The target is an RNA polymerase sigma-70 region 4 domain-containing protein from the Terrabacteria group: MHIHHREKAIKNFIEYVNQANGDICLDLKEKHRLRDKEAGVIIKNLGKIEQATDLPKLDKLTRDKCLKELKETYDLSIRQIERLTGINRGIVAKA

The starting design is an 85-residue minibinder: DEARAEFLFFFFDSSKRAKELIERLLSPISAAERRRLIRDFSRDFERAFAEMKRLAAEDPSLTDEHLRRAKGLRAHIRDVLEAFQ

Backbone model:
Amino acid sequence: MHIHHREKAIKNFIEYVNQANGDICLDLKEKHRLRDKEAGVIIKNLGKIEQATDLPKLDKLTRDKCLKELKETYDLSIRQIERLTGINRGIVAKA
Amino acid sequence: DEARAEFLFFFFDSSKRAKELIERLLSPISAAERRRLIRDFSRDFERAFAEMKRLAAEDPSLTDEHLRRAKGLRAHIRDVLEAFQ
Repeated sequence: MHIHHREKAIKNFIEYVNQANGDICLDLKEKHRLRDKEAGVIIKNLGKIEQATDLPKLDKLTRDKCLKELKETYDLSIRQIERLTGINRGIVAKA
Repeated sequence: DEARAEFLFFFFDSSKRAKELIERLLSPISAAERRRLIRDFSRDFERAFAEMKRLAAEDPSLTDEHLRRAKGLRAHIRDVLEAFQ
């Protein structure tokens, strides 16, 4: 076992994930944004909650991490997030 | 389509958890803790991978490209975990 081998495996993984995630995000932006039903599934899974409207009940740090990921990874609009969760548009935007 | 949403969640969540695991594996932890972290992650990831495969096989909104990406993720994760064995 060599430190160089470990570093190479990690580097290859990070490069793969960055490429694959970027391709998926571009596809969401250009072809098919997530519809409200799909976004609801993402919100429930990400927050480990039963309903999207439960997201405001999480602690502030956890809630804001979820909001950021919804915007940045899943390309949900601020308006879509507000509609599904009830969280104020300003709070969603700042997260 | 809910299947597409589920696939994307499993893919991104598994990627995130793998990055978090790597950070823990690089920290000063015992061999026993390292084995536990790898075992627990591997169990959770193999379940997520099985779901991604099932979704890609069963739902027309998911393509061979989705499946290929999931298989690539699995292969790269395996290479990393083996490097810590």

The binder meets a mostly helical site. Its helix 1 runs from the target's H32–L34 loop and K37–L46 stretch, past I24 and Y74, to F13 and I10. Its helix 3 lies along the target from I24 back to H5. Every structure and every effect on binding described here is a computer prediction, not a measurement.

## Round 1: Positions 9 and 15

What happens when helix 1 takes F9→T + S15→Q? The design ranks far worse than the start. Binder F9 rests against the target's N45 and L46, whereas threonine finds no lasting partner. At position 15, glutamine keeps the contact with target V17 and adds a hydrogen bond to N21. Elsewhere, binder R4 loses its hydrogen bonds to the target loop. The missing ring is a plausible cause, but neither change is tested alone.

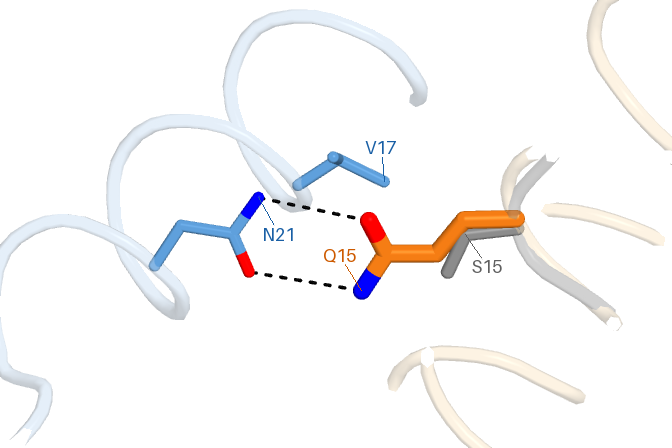
S15→Q beside target V17 and N21, with the old binder laid onto the new pose, the old side chain gray, the new one orange and target residues blue. These views use one predicted model apiece and draw its polar contacts as dashes; the discussion ignores those that don't recur across predictions.

## Round 2: Position 1

Does a longer acid at the binder's tip, D1→E, matter? Predicted binding is about the same, and the start remains the running best. A backbone hydrogen bond to target E38 gives way to simple contact with that residue, and the charge is unchanged.

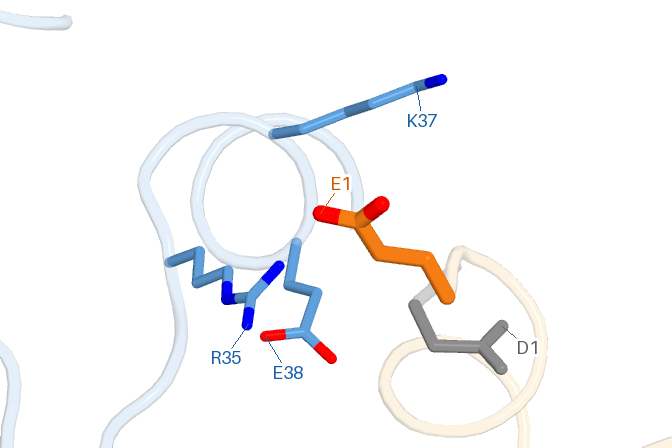
D1→E near target R35, K37 and E38.

## Round 3: Position 8

How does L8→T fare in helix 1? Predicted binding is much weaker. Leucine only grazes the target's I24, L28, L34 and Y74, while threonine settles against Y74, so the contacts alone do not explain the drop. These greasy surroundings may be a poor home for a shorter, polar side chain.

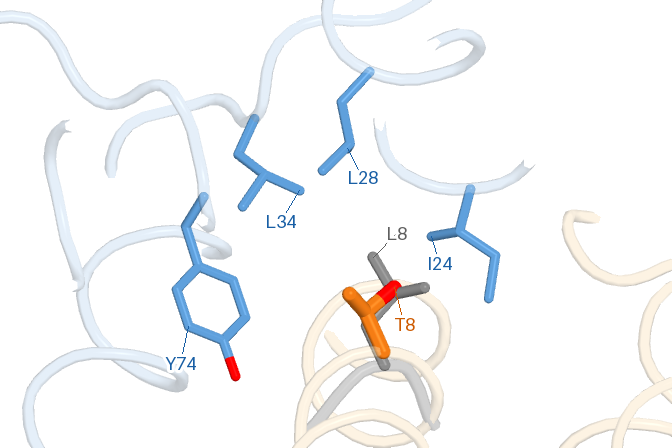
L8→T among target I24, L28, L34 and Y74.

## Round 4: Positions 12 and 76

What comes of changing both contact helices with F12→H + H76→A? The pair ranks worse. Histidine at 12 still meets target N21, T73 and Y74, and hydrogen-bonds to N21, but lets go of I24. Alanine at 76 keeps target F13 while losing N12 and Y16. Binder R4's hydrogen bonds to the loop also vanish. Either change could be responsible.

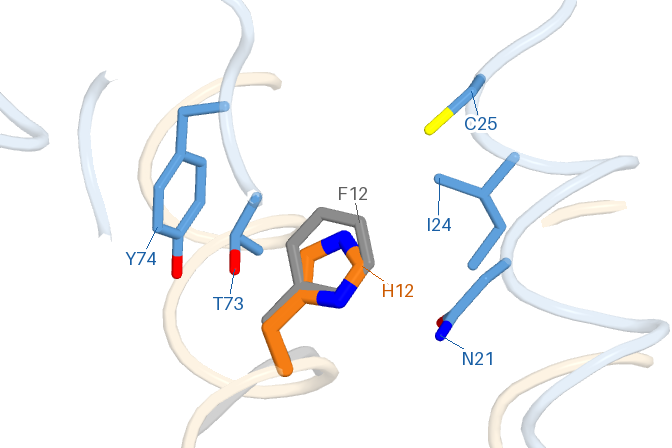
F12→H with target N21, I24, C25, T73 and Y74.

## Round 5: Position 4

What does R4→T do near the beginning of helix 1? It weakens predicted binding greatly. The arginine lies against target H32, hydrogen-bonds to the backbone of H32 and R33, and forms a salt bridge with E38. Threonine keeps none of this, and binder D1 now sits near the like charge of target E38. Arginine's reach and positive charge both appear to matter.

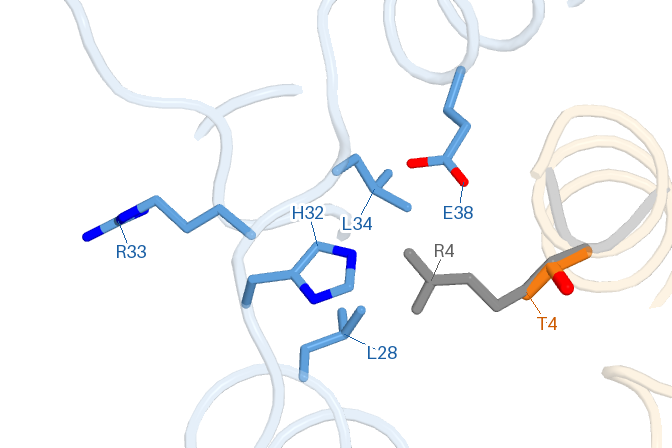
R4→T with target L28, H32, R33, L34 and E38.

## Round 6: Position 76

And if helix 3 trades one ring for another, H76→F? The ranking hardly moves, so histidine stays. Both rings touch the target's N12, F13 and Y16, which suggests that covering this patch counts for more than histidine's polar atoms.

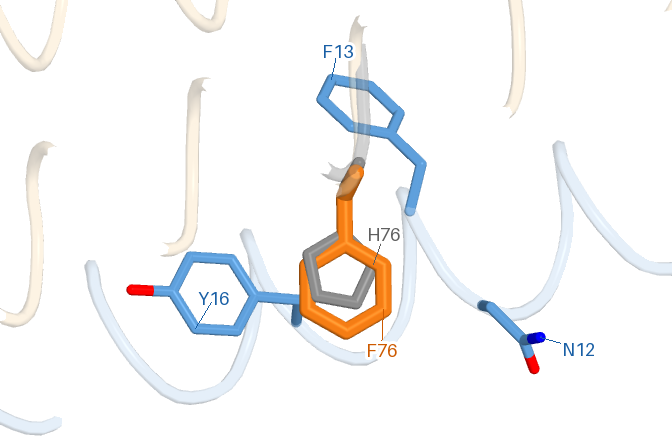
H76→F against target N12, F13 and Y16.

## Round 7: Position 69

What is the effect of R69→L, earlier in helix 3? Predicted binding is stronger, and this design becomes the running best. Leucine preserves the backbone hydrogen bond to target Y16 and the contact with I24, and here also touches A20. Binder L8 now engages target I24, and binder L73 meets target Y16. A compact hydrocarbon probably suits this nonpolar patch better than a long, charged chain.

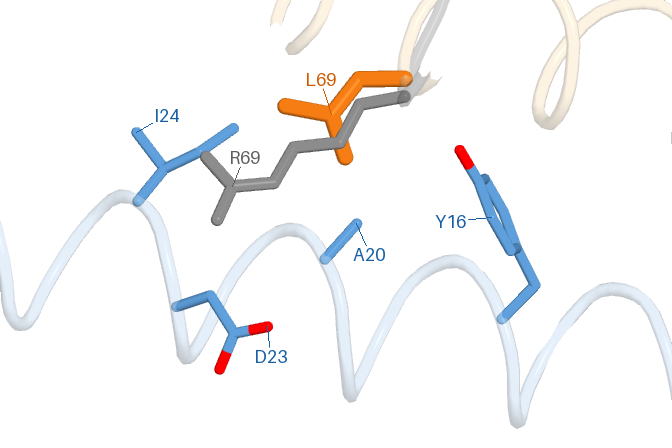
R69→L near target Y16, A20, D23 and I24.

## Round 8: Position 12

With L69 carried forward, how does F12→M compare? It ranks far worse. Phenylalanine spans the target's N21, I24, T73 and Y74, but methionine holds only C25. Binder R4 also leaves the target loop and pairs with D27. Being hydrophobic seems insufficient here: a broad, rigid ring may be needed to bridge these separate stretches of the target.

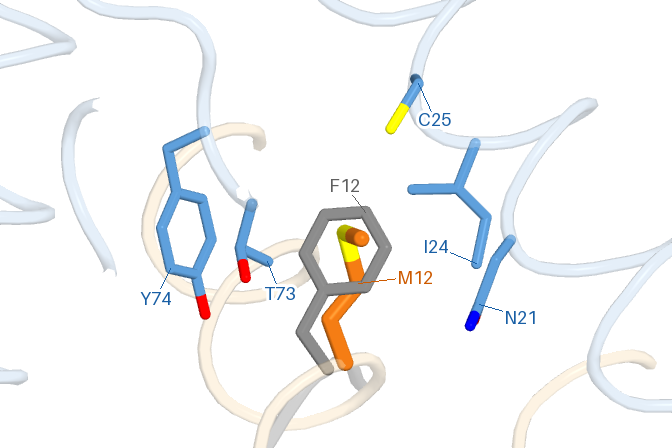
F12→M among target N21, I24, C25, T73 and Y74.

## Round 9: Positions 12 and 67

What if charges enter helices 1 and 3 through F12→R + L67→E? Modelled binding is much weaker. Arginine touches target T73, hydrogen-bonds to its backbone and makes a salt bridge with D75, but gives up N21, I24 and Y74. Binder R4 trades its bonds to the target loop and E38 for D27. Position 67 has no stable target contact either way, though its share cannot be separated. New polar bonds evidently do not guarantee a better design.

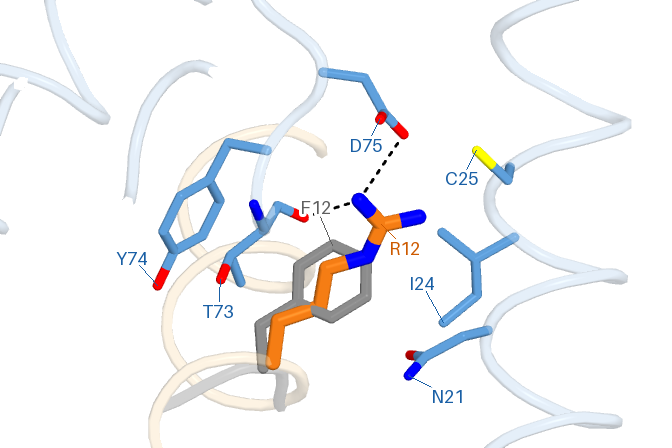
F12→R with target N21, I24, C25, T73, Y74 and D75.

## Round 10: Position 16

Where does K16→Y, midway along helix 1, leave the design? It ranks far below the running best. Lysine forms a salt bridge with target E69, while tyrosine merely brushes K65. Binder E2 also slips off target K37. Losing the charge pair, with little packing in return, is the likely cost.

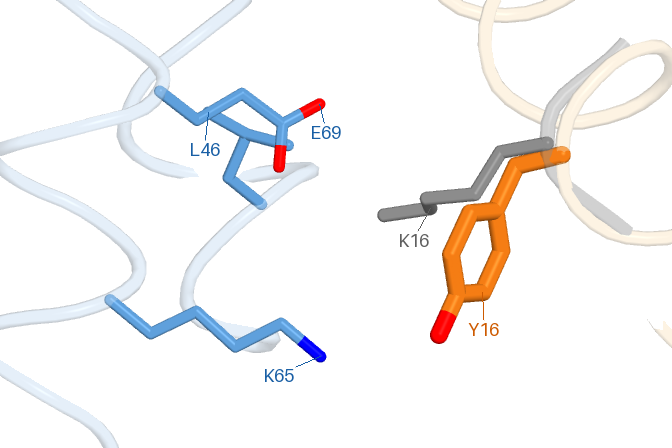
K16→Y near target L46, K65 and E69.

## Round 11: Positions 11 and 84

How does the design respond to F11→Y + F84→L? Its predicted binding is weaker. In helix 1, tyrosine retains target I24 but loses A20. At the end of helix 3, leucine retains target R6 but loses I10. Binder L8 and K19 also part from target I24 and F13, respectively. Thinner packing probably explains the result, though it cannot be assigned to one change.

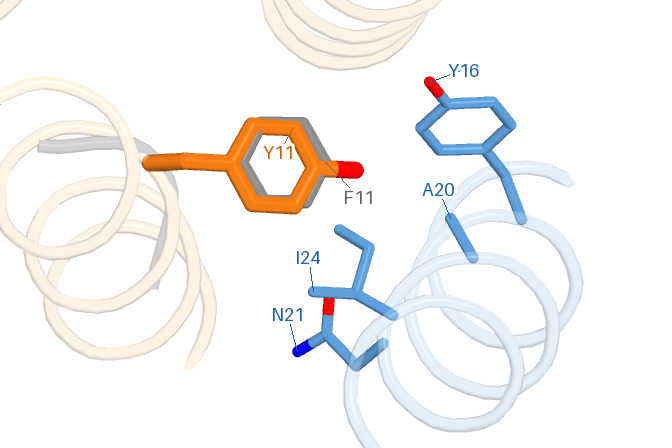
F11→Y beside target Y16, A20, N21 and I24.

## Round 12: Positions 1 and 51

What follows from replacing two acids, D1→S + E51→R? The design ranks better, and both changes join L69 in the running best. Binder D1 by now only skims target E38, whereas S1 makes a backbone hydrogen bond to it. Position 51, in helix 2, has no consistent target contact before or after. Removing an acid near target E38 may help, as may the shift in overall charge, but the pair leaves the credit undivided.

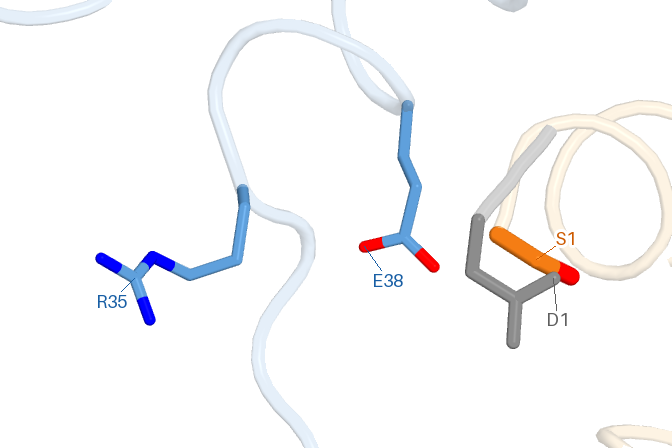
D1→S near target R35 and E38.

## Round 13: Position 12

What does lysine bring in F12→K? Predicted binding becomes far weaker. Its chain still reaches target T73 and Y74, but not N21 or I24, and binder R4 again turns from the target loop to D27. Every replacement tried at position 12 loses target I24 along with R4's loop hydrogen bonds, suggesting that phenylalanine helps seat this end of the helix.

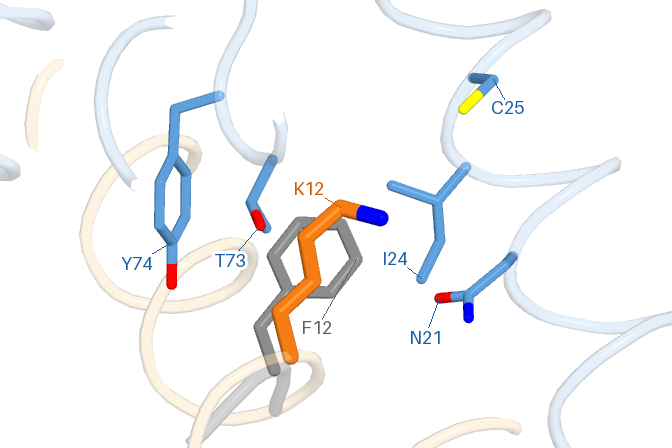
F12→K among target N21, I24, C25, T73 and Y74.

## Round 14: Position 9

How does a larger ring do, in F9→W? This variant ranks far worse. Tryptophan meets the same target residues, N45 and L46, so the local contacts offer no explanation. Farther off, binder L8 moves from target I24 to L34, and binder F11 gains target Y16 as binder L73 loses it. The extra bulk may nudge the binder into a poorer fit.

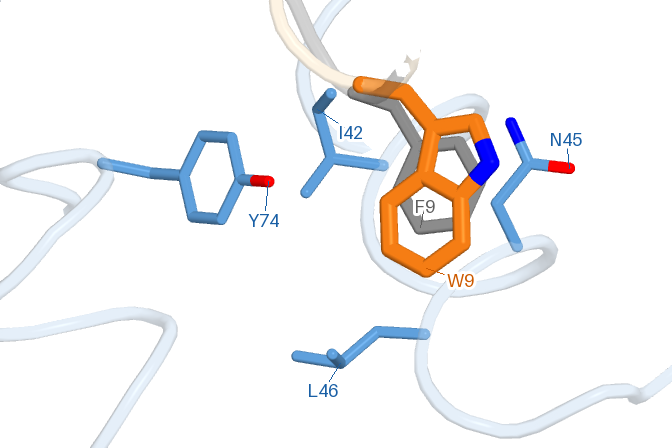
F9→W with target I42, N45, L46 and Y74.

## Round 15: Positions 2 and 11

What about E2→W + F11→D, both in helix 1? Binding is predicted to be much weaker. Tryptophan touches target K37 and V41 just as glutamate does, while aspartate stays beside I24 and loses A20. Binder E6 gains target V41 and N45, but binder R4 releases the loop. A charge against a nonpolar patch is a reasonable suspect, although the tryptophan may contribute.

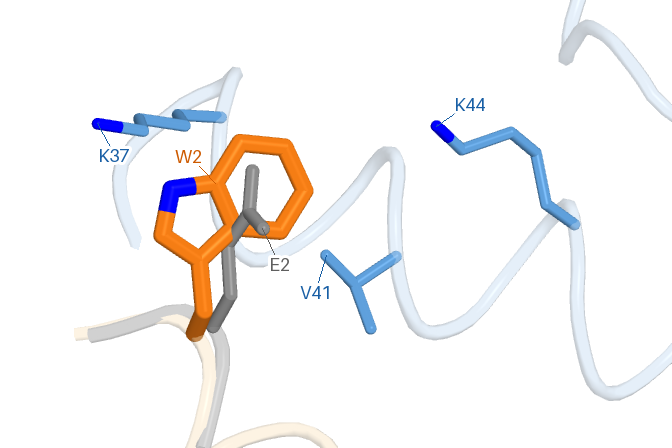
E2→W near target K37, V41 and K44.

## Round 16: Position 69

Does one carbon fewer, L69→V, make a difference? The design ranks far worse than the running best. Valine keeps the backbone hydrogen bond to target Y16 but no longer reaches I24. Binder L73 loses target Y16, and binder R4 loosens its hold on the loop. Since arginine and leucine both reach target I24, length appears to matter alongside nonpolar character.

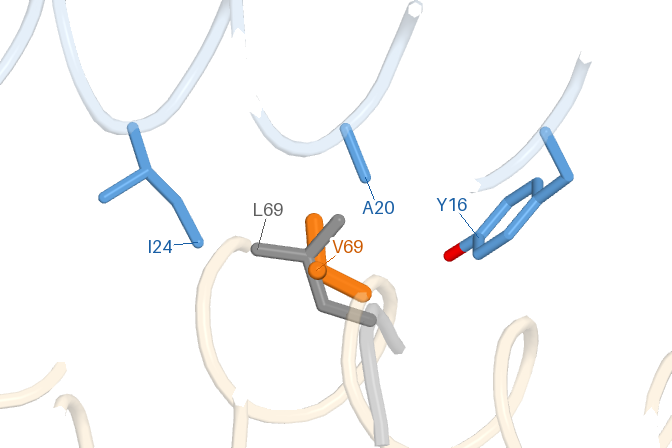
L69→V beside target Y16, A20 and I24.

## What the target wants

The best design overall carries D1→S + E51→R + R69→L and ranks far better than the start, with a confidently predicted interface: SEARAEFLFFFFDSSKRAKELIERLLSPISAAERRRLIRDFSRDFERAFARMKRLAAEDPSLTDEHLRLAKGLRAHIRDVLEAFQ

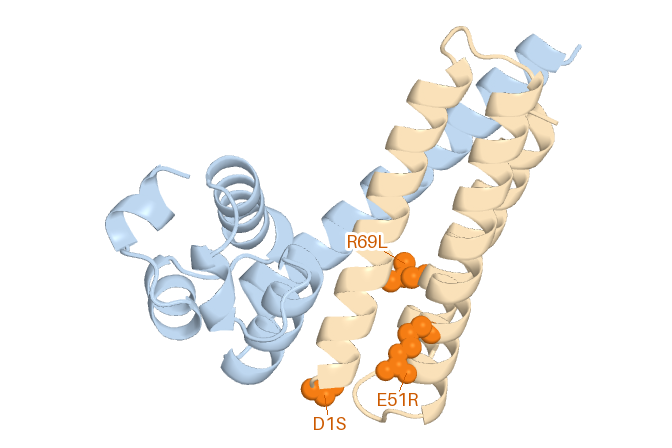
The whole final complex, with the target pale blue, the binder pale orange and side chains that differ from the start as orange spheres.

The predictions favor a hydrophobic center on binder helix 1: leucine at 8 by target I24 and L28, phenylalanine at 9 against N45 and L46, and phenylalanine at 12 bridging N21 and I24 to T73 and Y74. Positive charges flank it, with binder R4 holding the target loop and E38, and binder K16 pairing with target E69.

On helix 3, they favor leucine at 69, nonpolar and long enough to reach target I24, and accept either histidine or phenylalanine at 76. Keeping binder F11 and F84 and adopting S1 and R51 are also favored, though only on the evidence of paired changes.

The predictions argue against a small polar residue at 4 or 8, tyrosine in place of the charge at 16, and flexible or charged substitutes at 12. Size deserves as much care as chemistry: tryptophan at 9 and valine at 69 both stay hydrophobic, yet both make predicted binding much weaker.